# A helical minibinder against SH3 domain-binding glutamic acid-rich-like protein 3

Target sequence: MGVKLYYTTVTASREVKSQQAEVMRILESKNIVFEMIDISVGNEVREEMRSKAGNPSAVPPQIFNDDQYCGDYQSFSAAVEEDKVLKFLKMA

Starting binder sequence: SPMTLAEVLAEFRRLYRRKRRIYERIIAARGGGGEEAEEAEADFRRFFRASLRQMLLRWRQAQ

Predicted structure:
Amino acid sequence: MGVKLYYTTVTASREVKSQQAEVMRILESKNIVFEMIDISVGNEVREEMRSKAGNPSAVPPQIFNDDQYCGDYQSFSAAVEEDKVLKFLKMA
Amino acid sequence: SPMTLAEVLAEFRRLYRRKRRIYERIIAARGGGGEEAEEAEADFRRFFRASLRQMLLRWRQAQ
Repeated sequence: MGVKLYYTTVTASREVKSQQAEVMRILESKNIVFEMIDISVGNEVREEMRSKAGNPSAVPPQIFNDDQYCGDYQSFSAAVEEDKVLKFLKMA
Repeated sequence: SPMTLAEVLAEFRRLYRRKRRIYERIIAARGGGGEEAEEAEADFRRFFRASLRQMLLRWRQAQ
């Protein structure tokens, strides 16, 4: 079992950079250990993220638990507001 | 785990160097100014530190 965060180091807009940082900060504050997968290292990694999310236009951040898609920033942010992050991550 | 801590750190150093080279080429191609380059540098370091921290935590859990 493992939470995975697809992110990008080098091609992100300011908005994407801010969203990625917020996801990381919140997961860390809840002591959730996660794997970080950088899509900037190659097109294959980006296409893997989009395929697993079922969305050919998906952009980081994208959050998974193993191979199960949890959601994007919008759905993560909604889960944070509802205090349902563990349910969102399929850990509860 | 098949990897020791030293092997994990060595792999992370190689990854850091590769990402650093990609990042520098992208910034140079864009002709970014001082403030833009400084902000991008801070972002690069923040995400890299977080990635290292999470890899070490995952390595420790596997022991």

The site on the target, SH3 domain-binding glutamic acid-rich-like protein 3, combined strand residues (Y7, E35, M36, D38), helical residues (including K17, M24 and V41) and the loops T8 to A12 and I32 to F34. The 63-residue binder met it with two helices. In the starting design, helix 1 lay against target V10, D38 and V41, while helix 2 ran from target R14 and K17 past M24 and M36 to V33 and E35. Every structure and binding effect described here was predicted by computation, not measured.

Each mutant was made from, and compared with, the best design up to that point, called the reference.

## Helix 1 and the loop around target V10

The double mutation I26->F/Q54->R made the modelled interface deteriorate sharply. In the reference, binder I26 rested on target V10, while binder Q54 lay against target F34 and hydrogen-bonded to its backbone. The mutant could not be placed reliably on the target. Either larger side chain might have been hard to accommodate, but their effects could not be separated.

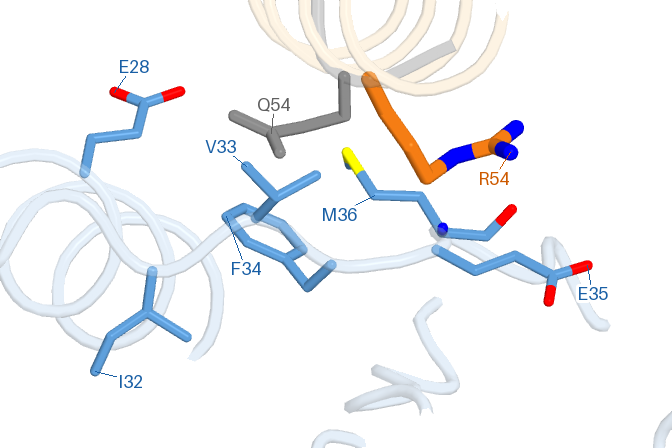
Q54->R overlaid on the reference pose near target E28 and I32 to M36, with the old side chain gray, the new one orange and target residues blue. Dashes in these pictures mark polar contacts in a single prediction; the text goes by what most predictions agree on, which may be fewer bonds.

With I22->Q/R30->M, the modelled interface also deteriorated greatly. Both binder residues had been peripheral, with I22 grazing target V10 and R30 grazing V10 and T11. No dependable arrangement emerged for the mutant, and such light contacts did not explain so large an effect.

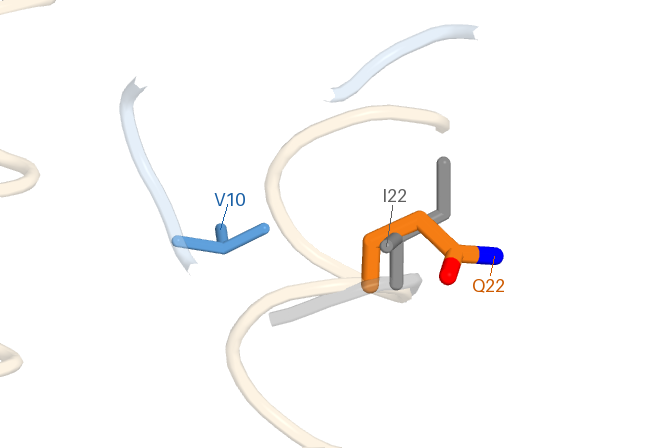
I22->Q overlaid on the reference pose beside target V10.

I26->Y improved the modelled interface, and this mutant became the reference. Where isoleucine had offered only nonpolar contact with target V10, tyrosine lay against V10 and T11 and hydrogen-bonded to the backbone of T11 and A12. A ring tipped with a hydroxyl probably suited a loop that presented both side-chain surface and free backbone groups. Elsewhere, binder I22 settled against target V41 and binder R46 against target M24, while binder D43 lost its salt bridge to target K17.

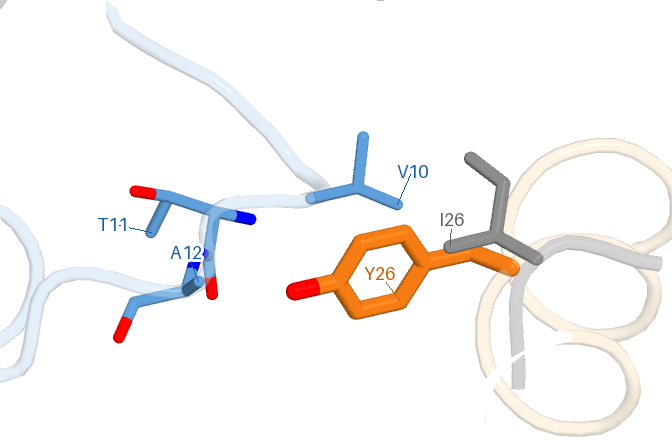
I26->Y with target V10, T11 and A12.

The modelled interface was essentially unchanged by I22->V, which was not kept. Binder I22 had fitted against target V10, S40 and V41, whereas valine, one carbon smaller, only brushed them. Binder S51 meanwhile gained contact with target M36. Looser packing at position 22 thus seemed tolerable, at least with a nonpolar side chain.

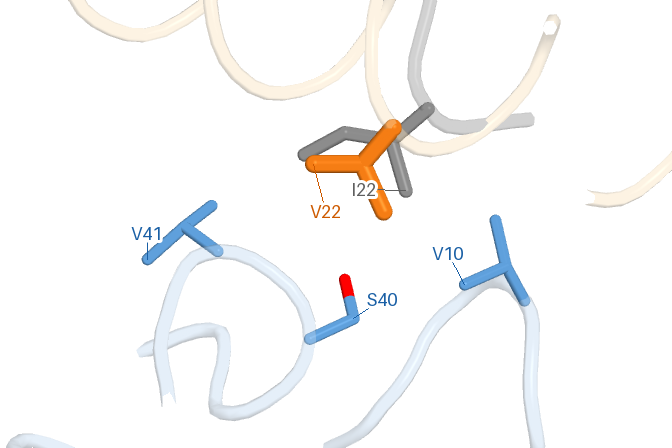
I22->V with target V10, S40 and V41.

## Charged side chains along both helices

R46->F left the modelled interface about where it was, and arginine was retained. Binder R46 had leaned on target M24. The phenylalanine covered target A21, M24 and R25, while binder S51 met target M36 and binder Q54 gained a hydrogen bond to target E28. Broader contact with the target helix brought no clear predicted advantage.

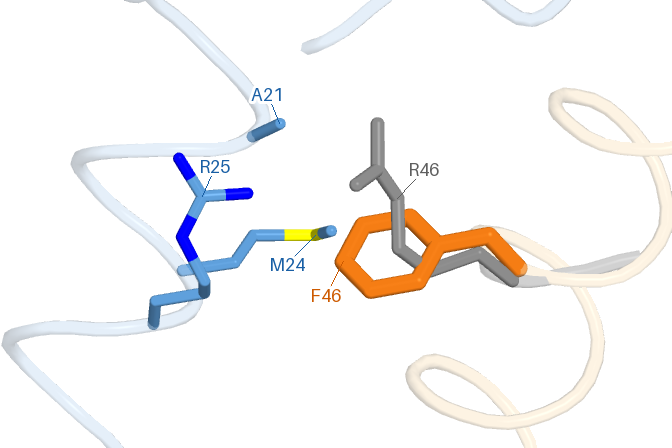
R46->F with target A21, M24 and R25.

After I22->Q/E39->Q, the modelled interface deteriorated severely, and the binder's position became uncertain. The first mutation put a polar amide where isoleucine had met target V10, S40 and V41. The second removed the charge that had formed a salt bridge with target R14. Both mutants containing I22->Q had now fared badly, which cast suspicion on it, although it was never tested alone.

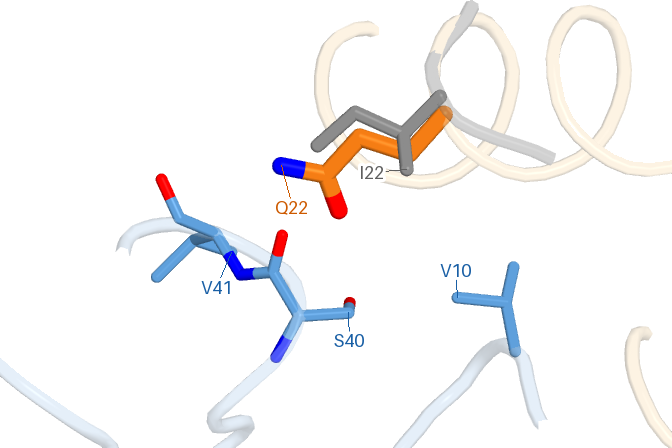
I22->Q overlaid on the reference pose with target V10, S40 and V41.

R58->G caused a large deterioration of the modelled interface. Binder R58 had lain along target V33 and E35 and formed a salt bridge with E35. Glycine could supply neither packing nor charge, and its flexibility tends to destabilize helices. Any of these losses could have been why the mutant yielded no credible complex.

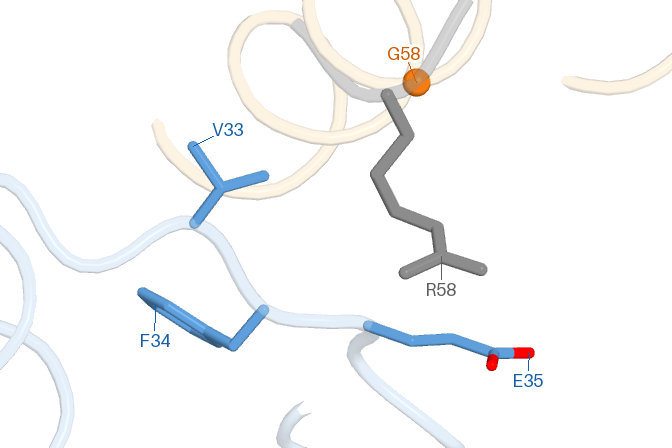
R58->G overlaid on the reference pose with target V33, F34 and E35.

The modelled interface deteriorated steeply with K19->P. Binder K19 had hydrogen-bonded to target Y7, rested against D38 and V41, and paired its charge with D38. The mutant had no well-defined placement. Proline lacks the backbone NH needed for helical hydrogen bonding, so distortion of helix 1 was a plausible cause, quite apart from the lysine's contacts.

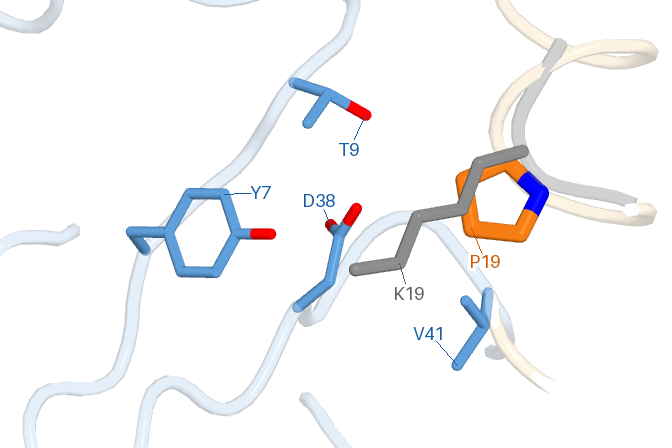
K19->P with target Y7, T9, D38 and V41.

D43->E made the modelled interface deteriorate greatly. In the reference, binder D43 made only glancing contact with target K17, and glutamate kept the same charge while adding a methylene group. Even so, no trustworthy complex was predicted. The contacts did not account for this sensitivity.

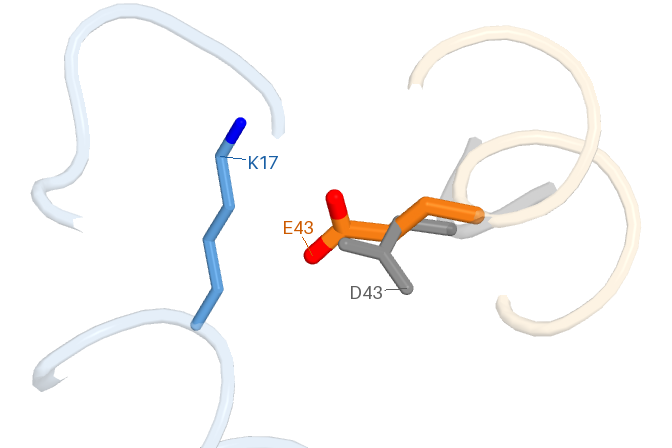
D43->E beside target K17.

A large deterioration of the modelled interface also followed K19->R, leaving the binder without a reliable orientation. Arginine preserved the positive charge that had paired with target D38, so charge alone was not enough. Its longer side chain and broad guanidinium group may have fitted poorly among target Y7, D38 and V41.

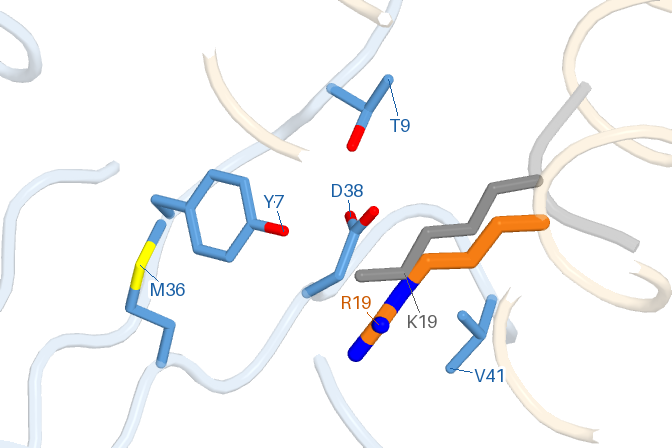
K19->R with target Y7, T9, M36, D38 and V41.

## The target segment from V10 to R14

With Y26->A, the modelled interface deteriorated, and tyrosine stayed in the reference. Alanine scarcely reached target V10 and lost the packing on T11 and the hydrogen bonds to the loop backbone. Binder I22, R46 and F47 also lost contact with target V41, M24 and A21, respectively. Binder D43 regained its salt bridge to target K17 and binder S51 met target M36, but these did not compensate. The result supported the view that tyrosine helped seat the binder on the loop.

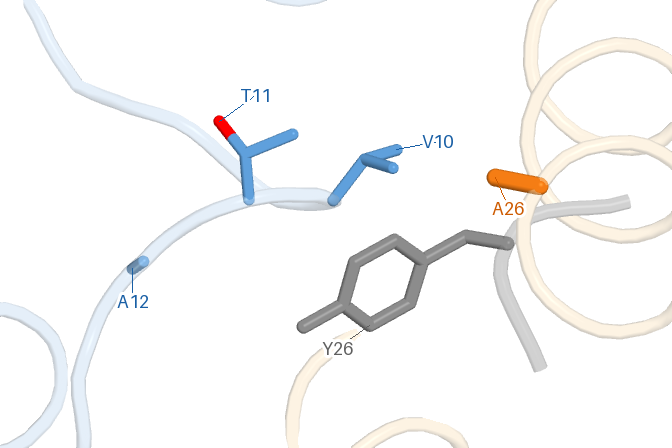
Y26->A with target V10, T11 and A12.

E36->D made no appreciable difference to the modelled interface and was not carried forward. Neither glutamate nor aspartate at this helix 2 position held a persistent contact with the target, so shortening the side chain presumably had little to disturb.

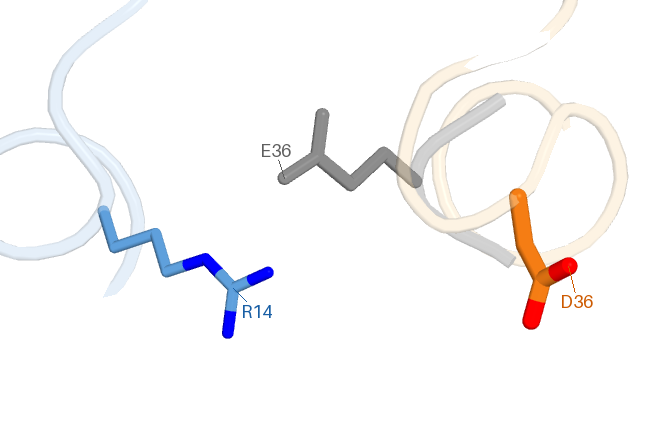
Binder E36->D shown with target R14.

## Helix 2 over target Y7, M24 and F34

F47->L greatly improved the modelled interface and joined Y26 in the reference. Binder F47 had spread across target Y7, Q20, A21 and M24, whereas leucine engaged only Y7 and M24. Binder R46 and A50 lost their contact with target M24, and binder S51 and Q54 gained contact with target M36. The smaller, still hydrophobic side chain may have let helix 2 settle toward the target strand, with fit mattering more than breadth of contact.

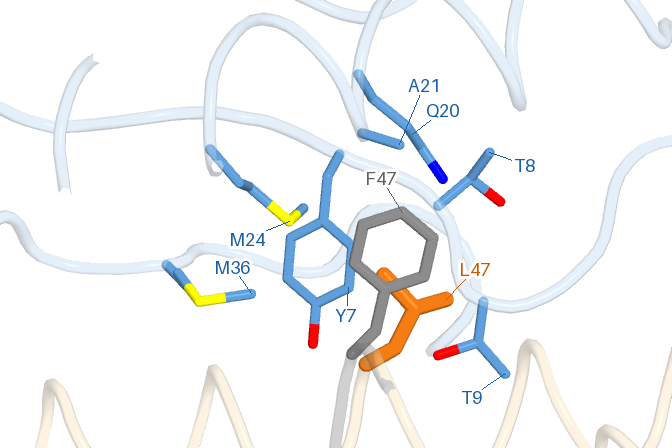
F47->L with target Y7, T8, T9, Q20, A21, M24 and M36.

On this background, Q54->D made the modelled interface deteriorate sharply. Binder Q54 had lain against target F34 and M36 and hydrogen-bonded to the F34 backbone, but the mutant could not be positioned with confidence. Aspartate is shorter, lacks the amide's hydrogen-bond donor and would bring a negative charge near target E28, any of which could have been unfavorable.

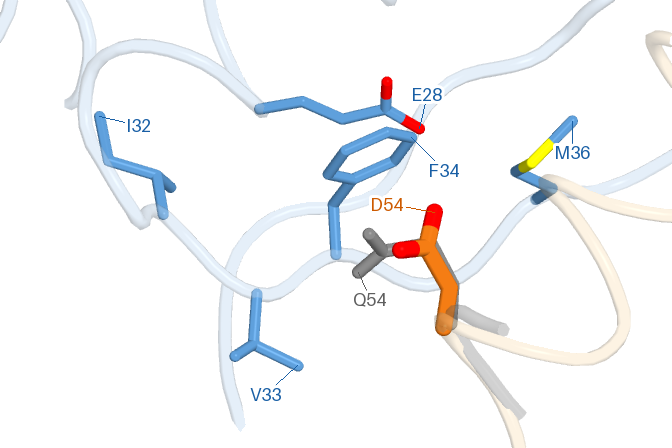
Q54->D overlaid on the reference pose with target E28, I32, V33, F34 and M36.

The modelled interface likewise deteriorated severely with Q54->I, and no convincing complex emerged. Isoleucine offered nonpolar surface for target F34 and M36, but its side chain could not hydrogen-bond to the backbone. Together with the aspartate mutant, this suggested that the position depended on glutamine's combination of reach and a neutral polar tip.

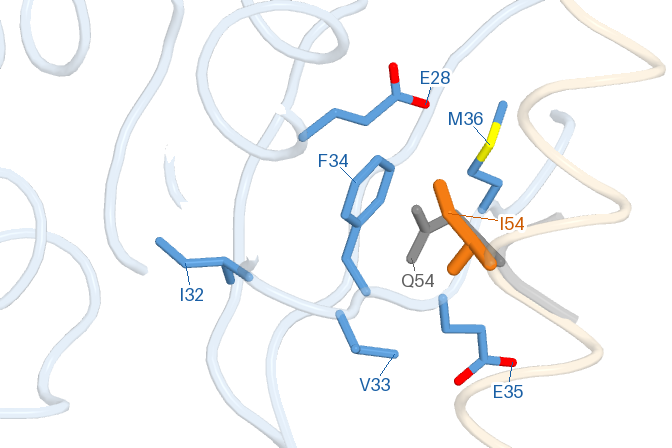
Q54->I overlaid on the reference pose with target E28 and I32 to M36.

## Both helices around target Y7, T9 and D38

K19->S improved the modelled interface and was adopted into the reference. Serine gave up lysine's hydrogen bond to target Y7, its packing on D38 and V41 and its salt bridge, and instead hydrogen-bonded to D38. Neighboring binder R18 exchanged a hydrogen bond to the backbone of target V41 for a salt bridge with target E44. Packing was lost between binder Y26 and target T11, and between binder Q54 and target M36. Read alongside proline and arginine, serine suggested that position 19 favored a compact polar partner for D38 on an intact helix.

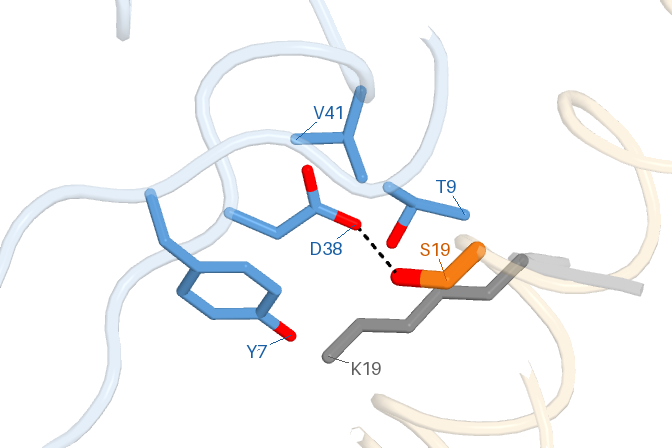
K19->S with target Y7, T9, D38 and V41.

The modelled interface improved with Y23->L/F48->Q, and both mutations were carried forward. Binder L23, like the tyrosine before it, only skimmed target T9 and V10. Binder F48 had lightly touched target Y7, T9 and D38, while glutamine brushed only Y7. Binder Y26 recovered its packing on target T11, and the salt bridge from binder R18 to target E44 disappeared. Removing aromatic bulk may have eased the fit, but the contacts gave no clear explanation, and neither mutation could be credited alone.

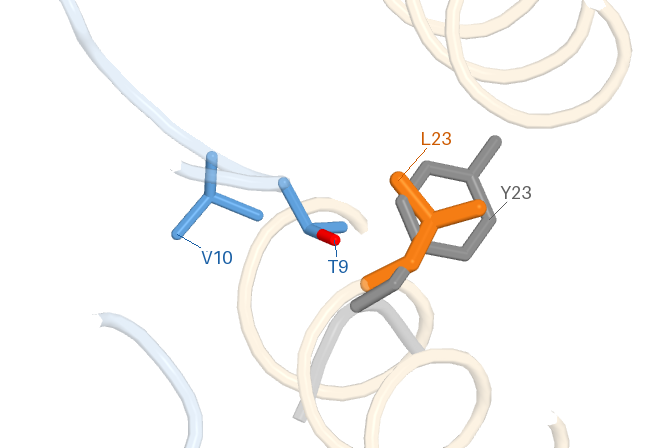
Y23->L with target T9 and V10.

L47->P brought a large deterioration of the modelled interface. Binder L47 had sat against target Y7 and M24, and the mutant found no dependable placement. Although a smaller residue had helped here before, proline probably both removed useful hydrophobic contact and disrupted the middle of helix 2.

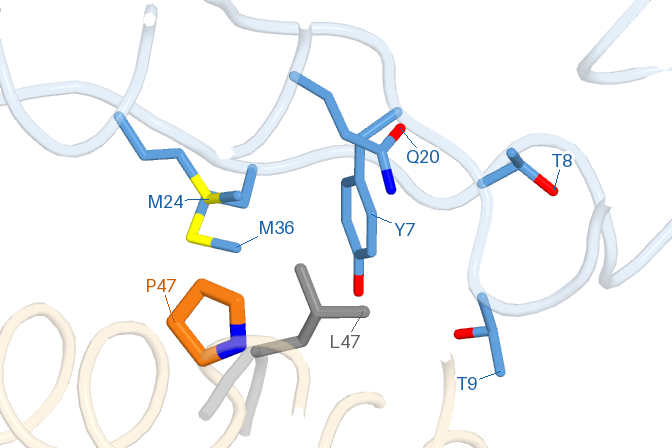
L47->P overlaid on the reference pose with target Y7, T8, T9, Q20, M24 and M36.

## The interface as a whole

The best design carried K19->S/Y23->L/I26->Y/F47->L/F48->Q. Its modelled interface was greatly improved over that of the starting design and was predicted with confidence.

Best binder sequence: SPMTLAEVLAEFRRLYRRSRRILERYIAARGGGGEEAEEAEADFRRLQRASLRQMLLRWRQAQ

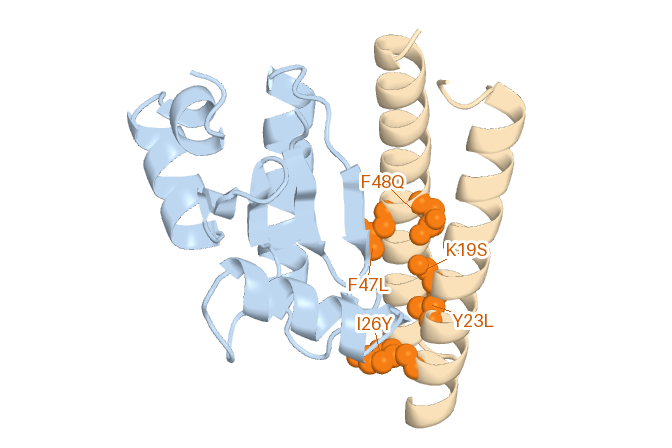
The whole final complex, with the target pale blue, the binder pale orange and the side chains that differ from the start as orange spheres.

On helix 1, the predictions favored tyrosine at position 26, covering target V10 and T11 and hydrogen-bonding to the T11 backbone. They favored a small polar residue, serine, at 19 for target D38. Nonpolar isoleucine or valine served at 22, facing target V10, S40 and V41, and binder R18 added packing on V41.

On helix 2, they favored leucine over phenylalanine at 47 against target Y7 and M24, glutamine at 54 for the target F34 backbone, and arginine at 58 for target V33 and E35. Aspartate was preferred to glutamate at 43 and paired with target K17 in the best design. Supporting contacts ran from binder F44 to target T9, from binder A50 and S51 to target M36, and from binder L57 and Q61 to target V33. Binder L23 and Q48 were favored as a pair, while the substitutions at binder positions 36 and 46 mattered little.

The predictions argued against proline at helical positions 19 and 47, arginine at 19, alanine at 26, glycine at 58, and an acidic or purely nonpolar replacement for Q54. Overall, they favored intact helices with moderately sized hydrophobic side chains at the center of the site and polar groups that reached the backbone of the target's two loops.